User: The target is an Hpt domain-containing protein from Arthrobacter: MAANKRPPLVTWSVLRRLEDEFDDPAPARSFVRDFIAYWDDRYLRLVHTVEGGDAAASLDALLSVRITATMIGATRLARLTADLESTLKRGDLGAVAEGLPEMKDCAAATIRELTRKYVNTER

The starting design is an 87-residue minibinder: MKEELIKIVKKLLPKLKNEELKESVERFLRLVEKGSIEPDVRGAFEVLYHKIKRHAKEDDSEETYDIIIELIEELKDLLDEFLEEKR

In silico complex, binder last:
Amino acid sequence: MAANKRPPLVTWSVLRRLEDEFDDPAPARSFVRDFIAYWDDRYLRLVHTVEGGDAAASLDALLSVRITATMIGATRLARLTADLESTLKRGDLGAVAEGLPEMKDCAAATIRELTRKYVNTER
Amino acid sequence: MKEELIKIVKKLLPKLKNEELKESVERFLRLVEKGSIEPDVRGAFEVLYHKIKRHAKEDDSEETYDIIIELIEELKDLLDEFLEEKR
Repeated sequence: MAANKRPPLVTWSVLRRLEDEFDDPAPARSFVRDFIAYWDDRYLRLVHTVEGGDAAASLDALLSVRITATMIGATRLARLTADLESTLKRGDLGAVAEGLPEMKDCAAATIRELTRKYVNTER
Repeated sequence: MKEELIKIVKKLLPKLKNEELKESVERFLRLVEKGSIEPDVRGAFEVLYHKIKRHAKEDDSEETYDIIIELIEELKDLLDEFLEEKR
């Protein structure tokens, strides 16, 4: 399991199941649009808490990203975030800080794919 | 206000038998407890609210279903107040 391939940027079946819970696709699309629109706020919160040495607040910020990424099917970002959570629980805030650029790049790629293939495809 | 939201969630959880509904409630609870941004909390609640309205009828007890609906509607009202007054 741990030696397997990296998850895809988006697991589309998860996002389709999220849509299927609504009578109308608008709520699922709104959640994805908000994830995209407020990503910088989430990332800046995480950077701020990590740079400030606040491990508890950093863990809170990581958890929030993992939950929301999981809900929309952003499984690669969710995996990276979970790995950072584990690193932080071992007390290694410095290694968390070193991992933030990769998380940022993963989120940017995820957002590009969601924007091109989901948000811009009007449903 | 946050504490009131959490109290309602904790009353709601033991009423639910569907594991997917429980998971949605727990996700919402975690986001509230951890001080997540408003769009994340609202979005998680919208998913939770819709799942409950759609699937809570799977409970055989009419009394239990009525209680679940009362709790989720109360939670909706409190959440609207909480997010508007967040400060």

How does it sit on the target?

Advisor: Every structure and binding change here is a computational prediction, not a measurement. The binder uses its second and third helices and the loop between them. On helix 2, Arg27, Arg30 and Leu31 lie against the target helix bearing Ser64, Ile67 and Met71, while Lys34 forms a salt bridge with target Asp60. Binder Glu20 sits near the like-charged target Glu21.

In the loop, Ser36 hydrogen-bonds to target Ser64, and Ile37 rests on target Tyr38 and Arg42. Along helix 3, Asp40 pairs with that arginine, Ala44 and Val47 touch target Met71, and His50, Lys51, Arg54 and His55 gather around target Glu21 and Phe22.

User: Does G43F improve binding, or is it a liability?

Advisor: It improves predicted binding. Gly43, on helix 3, only grazes target Phe31, whereas phenylalanine reaches target Leu18, Phe31, Met71 and Ile72, probably filling a hydrophobic hollow. Binder Val47 loses target Leu18, but Glu46 gains target Phe31 and Arg54 gains a salt bridge to target Asp23. This mutant becomes the running best, so G43F carries forward.

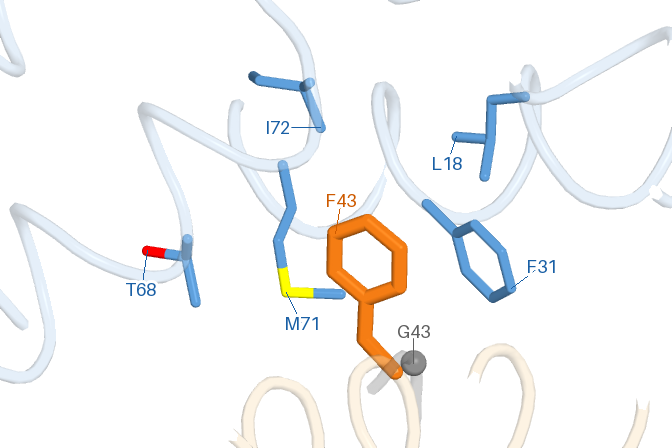
G43F beside target Leu18, Phe31, Met71 and Ile72, with the old side chain gray, the new one orange and target residues blue. The close-ups each come from a single predicted structure, whose polar contacts are dashed; some don't hold up in repeat predictions, and the text doesn't count them.

User: Is H50K a gain-of-affinity substitution?

Advisor: No, it reduces predicted affinity. Lysine still touches target Glu21 and Phe22, but lacks the histidine's hydrogen bond to the Glu21 backbone. Binder Ile37 also leaves target Arg42. A flexible chain may suit this spot less than a ring does, so His50 stays.

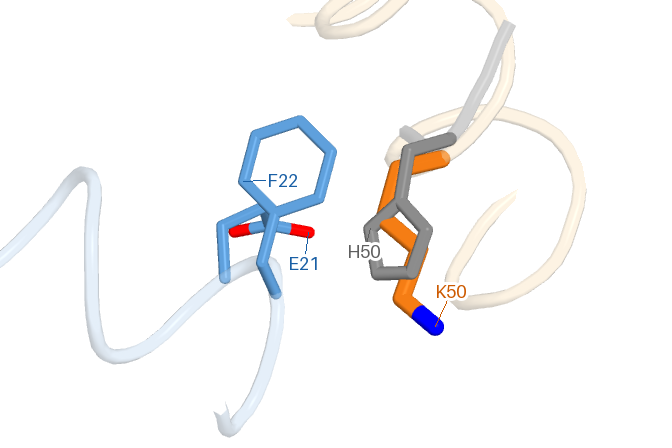
H50K with target Glu21 and Phe22.

User: Tell me what K17E does to affinity for the target.

Advisor: It leaves computed affinity about the same. Neither residue at this binder loop position makes steady contact with the target, which probably explains why reversing the charge matters so little. It isn't kept.

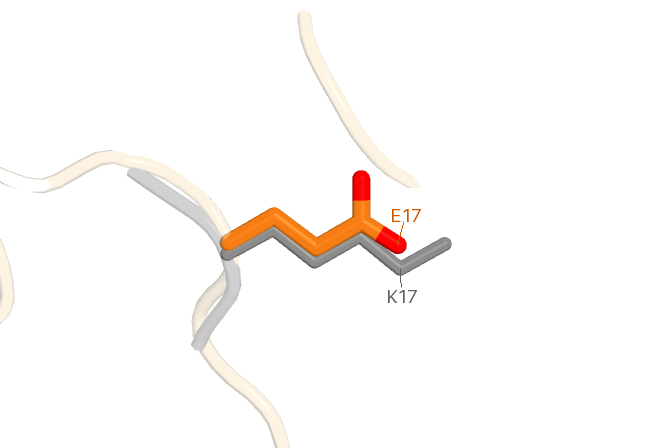
K17E, with no target residue near enough to draw.

User: With R27W, is binding to the target tightened or loosened?

Advisor: Loosened, according to the model. Tryptophan keeps the arginine's contacts with target Ile67 and Met71 and adds Thr70, while binder Ile37 loses target Arg42. Touching more of the target is no benefit here, and the local contacts don't explain the decline. Arg27 stays.

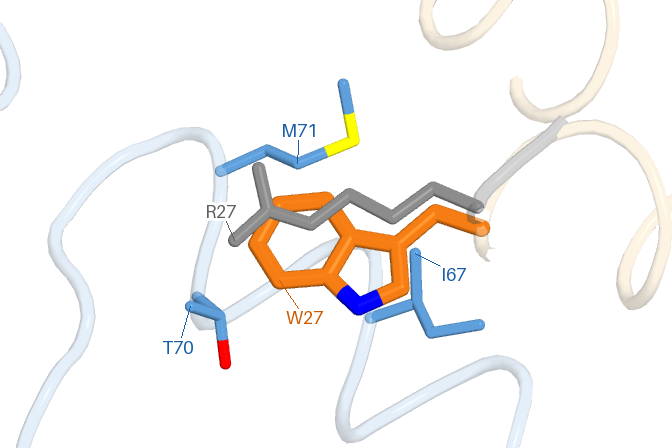
R27W with target Ile67, Thr70 and Met71.

User: Do R27K and A44P together improve binding, or are they a liability?

Advisor: They're a large predicted liability and are dropped. In the running best, both positions touch target Met71, but this mutant has no reliable placement on the target. Proline lacks the backbone hydrogen a helix needs and could distort helix 3, though the pair doesn't isolate that effect.

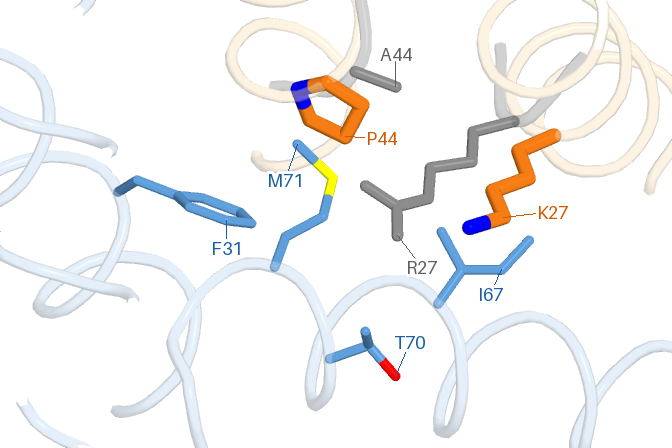
R27K and A44P with target Phe31, Ile67, Thr70 and Met71.

User: Is S36G with A44P a gain-of-affinity combination?

Advisor: No, predicted affinity falls sharply, and the model can't settle on a binding mode. Glycine removes the hydroxyl that binder Ser36 can offer target Ser64, and proline again interrupts helix 3. Either could contribute, and neither is kept.

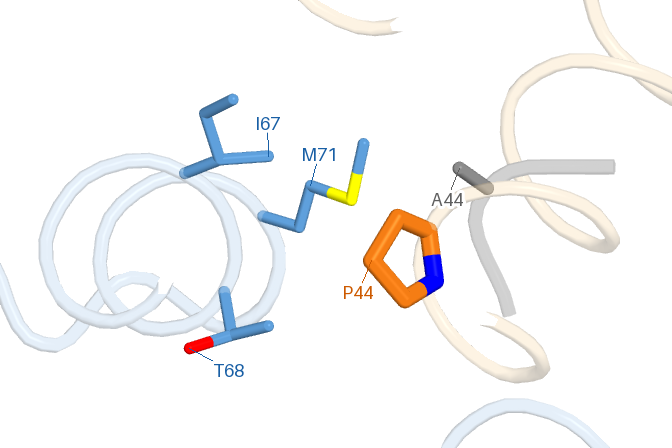
A44P with target Ile67, Thr68 and Met71.

User: Tell me what F43L plus A44P does to affinity.

Advisor: It lowers it greatly in the prediction, leaving no trustworthy complex, so both are discarded. Leucine offers less bulk than Phe43 to the target's hollow. Still, proline is common to these mutants that can't be placed, making it the leading suspect, although it is never tested alone.

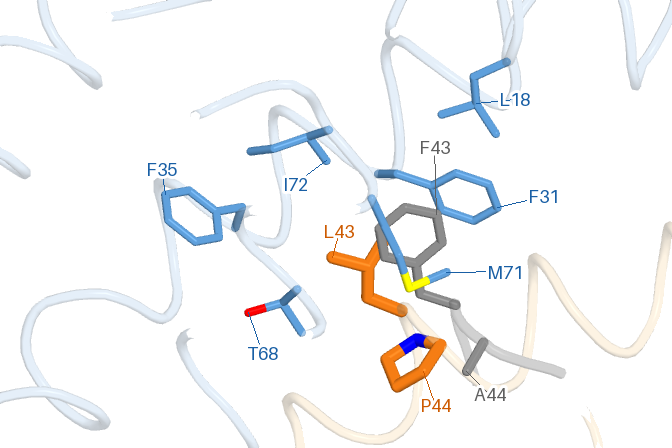
F43L and A44P with target Leu18, Phe31, Met71 and Ile72.

User: With R27L, is binding tightened or loosened?

Advisor: Much loosened, by the look of the model. Leucine keeps target Ile67 but loses Met71. The salt bridge from binder Lys34 to target Asp60 disappears, and target Ser64 hydrogen-bonds to binder Asp40 instead of Ser36. The shorter, branched side chain may shift how helix 2 sits. Arg27 remains.

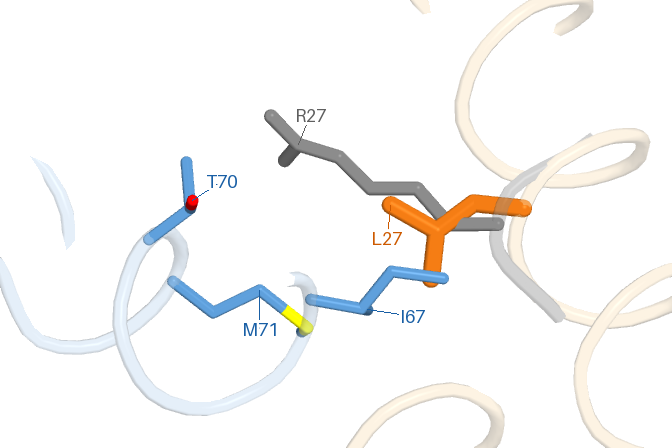
R27L with target Ile67, Thr70 and Met71.

User: Do K34S and K51Y improve binding, or are they a liability?

Advisor: They're a severe liability as modelled, with no dependable bound arrangement. Binder Lys34 normally meets target Asp60 and Leu63, and Lys51 lies against target Glu21. Both substitutions remove positive charge beside an acidic residue, but their effects can't be separated. Both lysines stay in the running best.

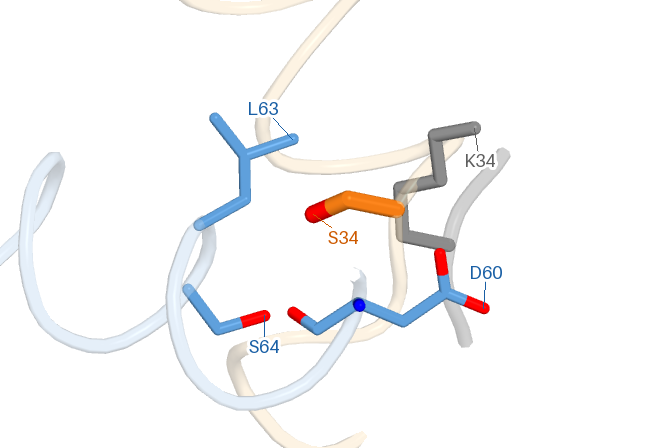
K34S with target Asp60, Leu63 and Ser64, the mutant laid onto the earlier design's pose.

User: Is K34M a gain-of-affinity substitution?

Advisor: No, computed affinity drops. Methionine touches target Asp60, Leu63 and Ser64 but can't form the salt bridge. Binder Leu31 and Ser36 lose target Ser64, and Ile37 loses target Arg42, while Phe43 picks up target Phe22, Pro27 and Ala28. That wider rearrangement may matter as much as the charge. It isn't adopted.

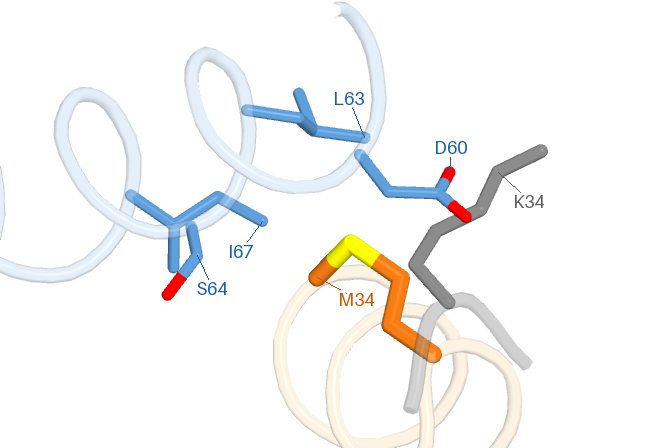
K34M with target Asp60, Leu63, Ser64 and Ile67.

User: Tell me what F43V does to affinity.

Advisor: It lowers predicted affinity steeply. Valine retains target Phe31 and Met71 but loses Leu18 and Ile72, apparently too short to fill the hollow. Binder Arg27 also loses target Met71, and Asp40 replaces Ser36 as the partner of target Ser64. Phe43 stays.

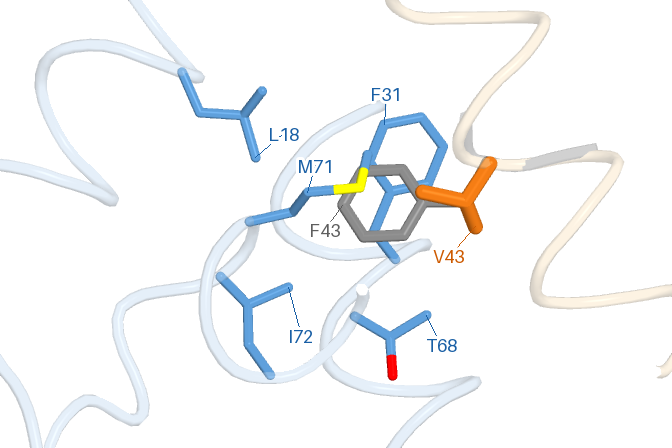
F43V with target Leu18, Phe31, Met71 and Ile72.

User: With R54L, is binding tightened or loosened?

Advisor: Greatly loosened, the prediction suggests, with no convincing docked structure. Arg54, on helix 3, hydrogen-bonds to the backbone of target Asp20 and Glu21 and pairs with Asp23. Leucine's side chain can do neither, so it probably removes an anchor. It is set aside.

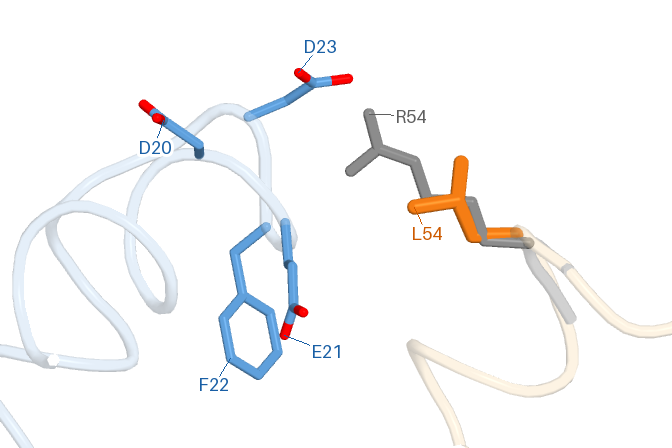
R54L with target Asp20, Glu21, Phe22 and Asp23.

User: Do L31I and F43R improve binding, or are they a liability?

Advisor: They're a major predicted liability, and the binder's position becomes uncertain. Isoleucine changes the branching where binder Leu31 meets target Ser64 and Ile67, and arginine brings charge to the hydrophobic site of Phe43. Burying charge seems the likelier problem, but the pair can't establish that. Neither is retained.

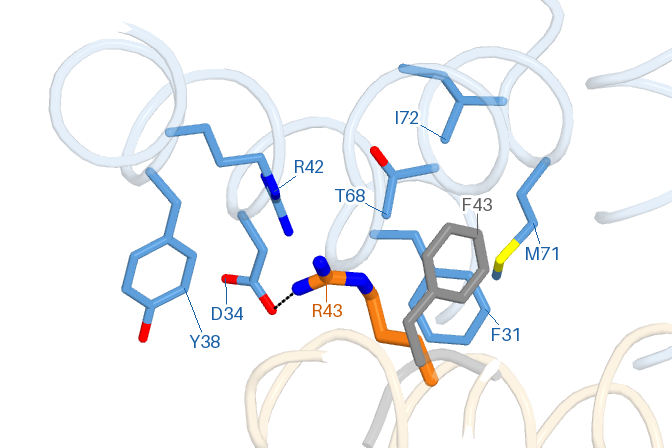
F43R with target Phe31, Asp34, Tyr38, Met71 and Ile72.

User: Is K34Y with H50F a gain-of-affinity combination?

Advisor: No, modelled affinity is essentially unchanged. Tyr34 gives up the salt bridge but touches target Asp60, Leu63 and Ile67 and makes a backbone hydrogen bond with target Arg45. Phe50 keeps target Phe22 but loses Glu21. Elsewhere, binder Asp40 gains a hydrogen bond to target Thr68, and Arg54 has less contact with target Glu21. Gains and losses may cancel, and the running best stands.

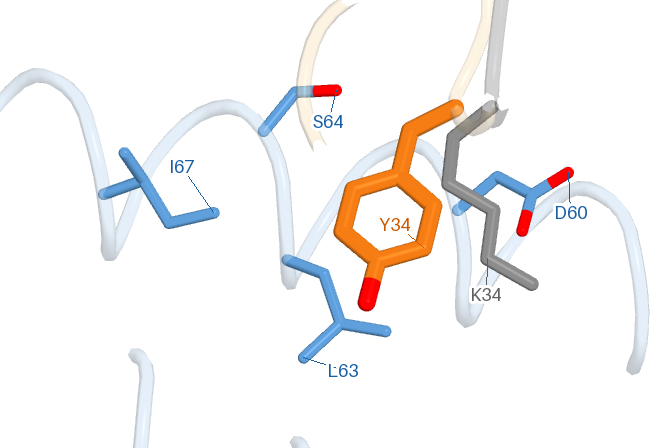
K34Y with target Asp60, Leu63, Ser64 and Ile67.

User: Tell me what R27Q does to affinity.

Advisor: It lowers it in the model, so Arg27 stays. Glutamine keeps target Met71 but loses Ile67. Arginine's long, slender chain seems well suited to spanning both. Since tryptophan also spans them and still does worse, shape or charge probably matters too.

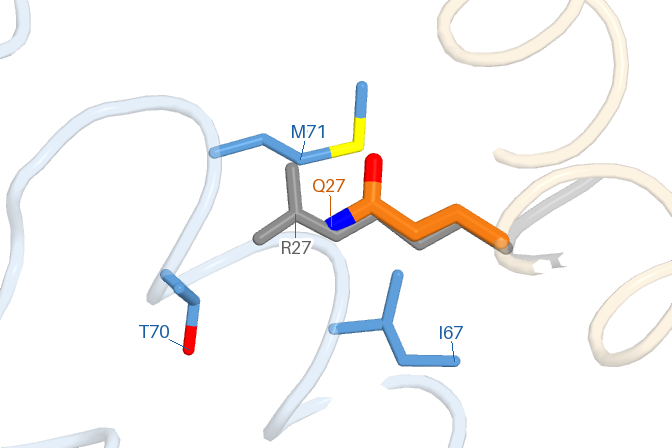
R27Q with target Ile67, Thr70 and Met71.

User: With L31F and K51Q, is binding tightened or loosened?

Advisor: Considerably loosened, going by the prediction. Binder Phe31 still touches target Ser64 and Ile67, and Gln51 still touches target Glu21. However, binder Ile37 loses target Arg42, Ala44 loses target Met71, and target Ser64 switches from binder Ser36 to Asp40. Extra bulk at 31 or lost charge at 51 could be responsible. Neither carries forward.

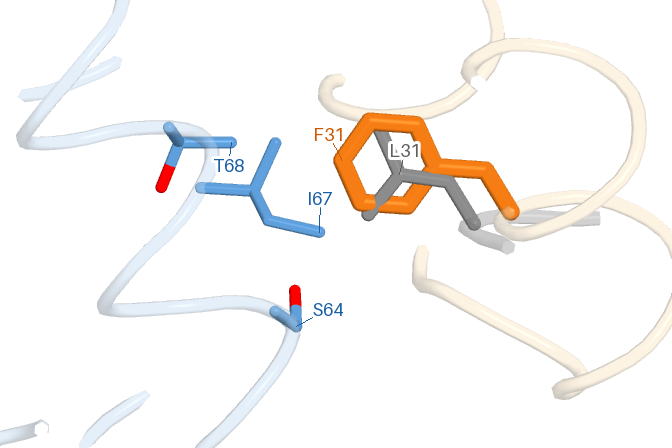
L31F with target Ser64, Ile67 and Thr68.

User: Does R54Y improve binding, or is it a liability?

Advisor: It's a large liability by computation, and no credible complex emerges. Tyrosine can donate a hydrogen bond, but it can't reproduce arginine's charged grip on target Asp23 and the nearby backbone. Together with the leucine result, this suggests that the guanidinium group matters. Arg54 is kept.

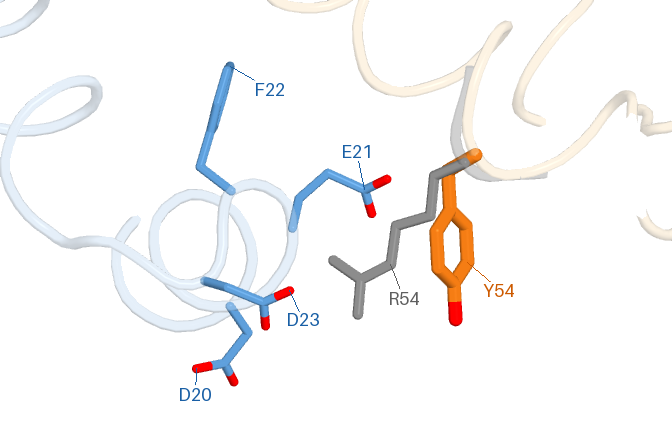
R54Y with target Asp20, Glu21, Phe22 and Asp23, the mutant laid onto the earlier design's pose.

User: Is F43S a gain-of-affinity substitution?

Advisor: No, it reduces expected affinity, and Phe43 remains. Serine touches only target Phe31, and binder Arg27, Ala44 and Val47 all lose target Met71. This again suggests an underfilled hollow, although the contacts don't explain why serine costs less than valine.

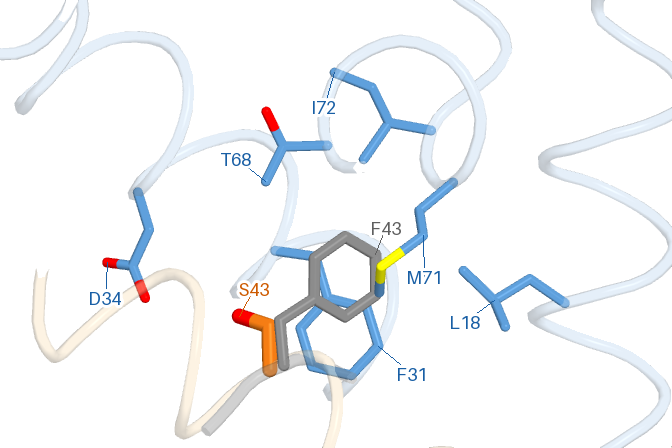
F43S with target Leu18, Phe31, Met71 and Ile72.

User: Tell me what E20S plus K34A does to affinity.

Advisor: It raises predicted affinity substantially, making this mutant the running best. Ala34 loses the salt bridge and target Leu63, but still touches target Asp60 and makes a backbone hydrogen bond with target Arg45. Binder Leu31 regains target Thr68, which it touched in the starting design.

Neither Glu20 in the previous running best nor Ser20 makes steady target contact, though removing a negative charge might ease repulsion from target Glu21. Alanine may also let helix 2 settle better. Neither substitution is tested alone, so the credit belongs to the pair.

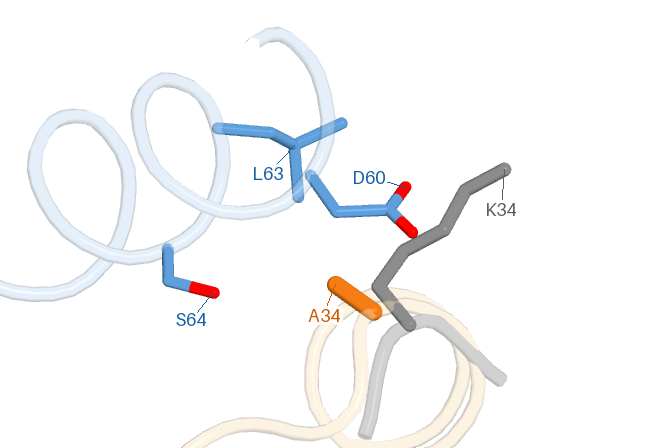
K34A with target Asp60, Leu63 and Ser64.

User: Which design is best overall?

Advisor: The one carrying E20S, K34A and G43F. It is predicted to bind far better than the start, and its interface is modelled with confidence: MKEELIKIVKKLLPKLKNESLKESVERFLRLVEAGSIEPDVRFAFEVLYHKIKRHAKEDDSEETYDIIIELIEELKDLLDEFLEEKR

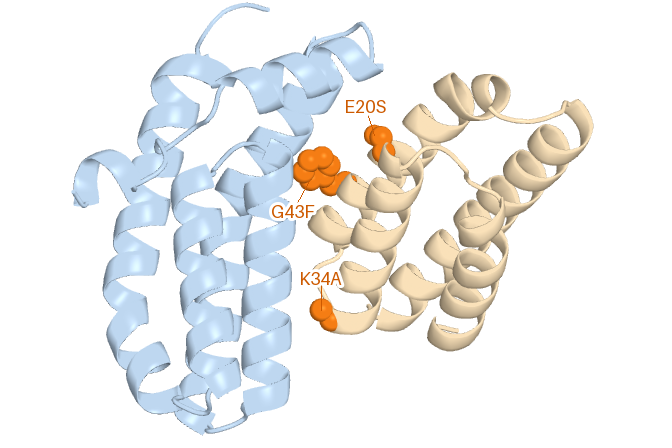
The whole final complex, with the target pale blue, the binder pale orange and side chains that differ from the start as orange spheres.

User: What does this target want from a binder?

Advisor: The predictions favor a large hydrophobic side chain at binder position 43, with phenylalanine the best tried against target Leu18, Phe31, Met71 and Ile72. They favor arginine at 54, engaging target Asp23 and the neighboring backbone, and arginine at 27, lying across target Ile67 and Met71. Histidine is preferred to lysine at 50.

Binder Leu31, Ser36, Ile37 and Asp40 hold the interface around target Ser64 and Arg42. Mutants that lose the Ser36 hydrogen bond or the contact between Ile37 and target Arg42 fare worse, although other things change in them too. Position 34 needs no salt bridge, at least when alanine there comes with serine at 20.

The predictions argue against shrinking Phe43 or replacing either of those arginines, and more tentatively against charge at 43 or proline at 44, which appear only alongside other substitutions.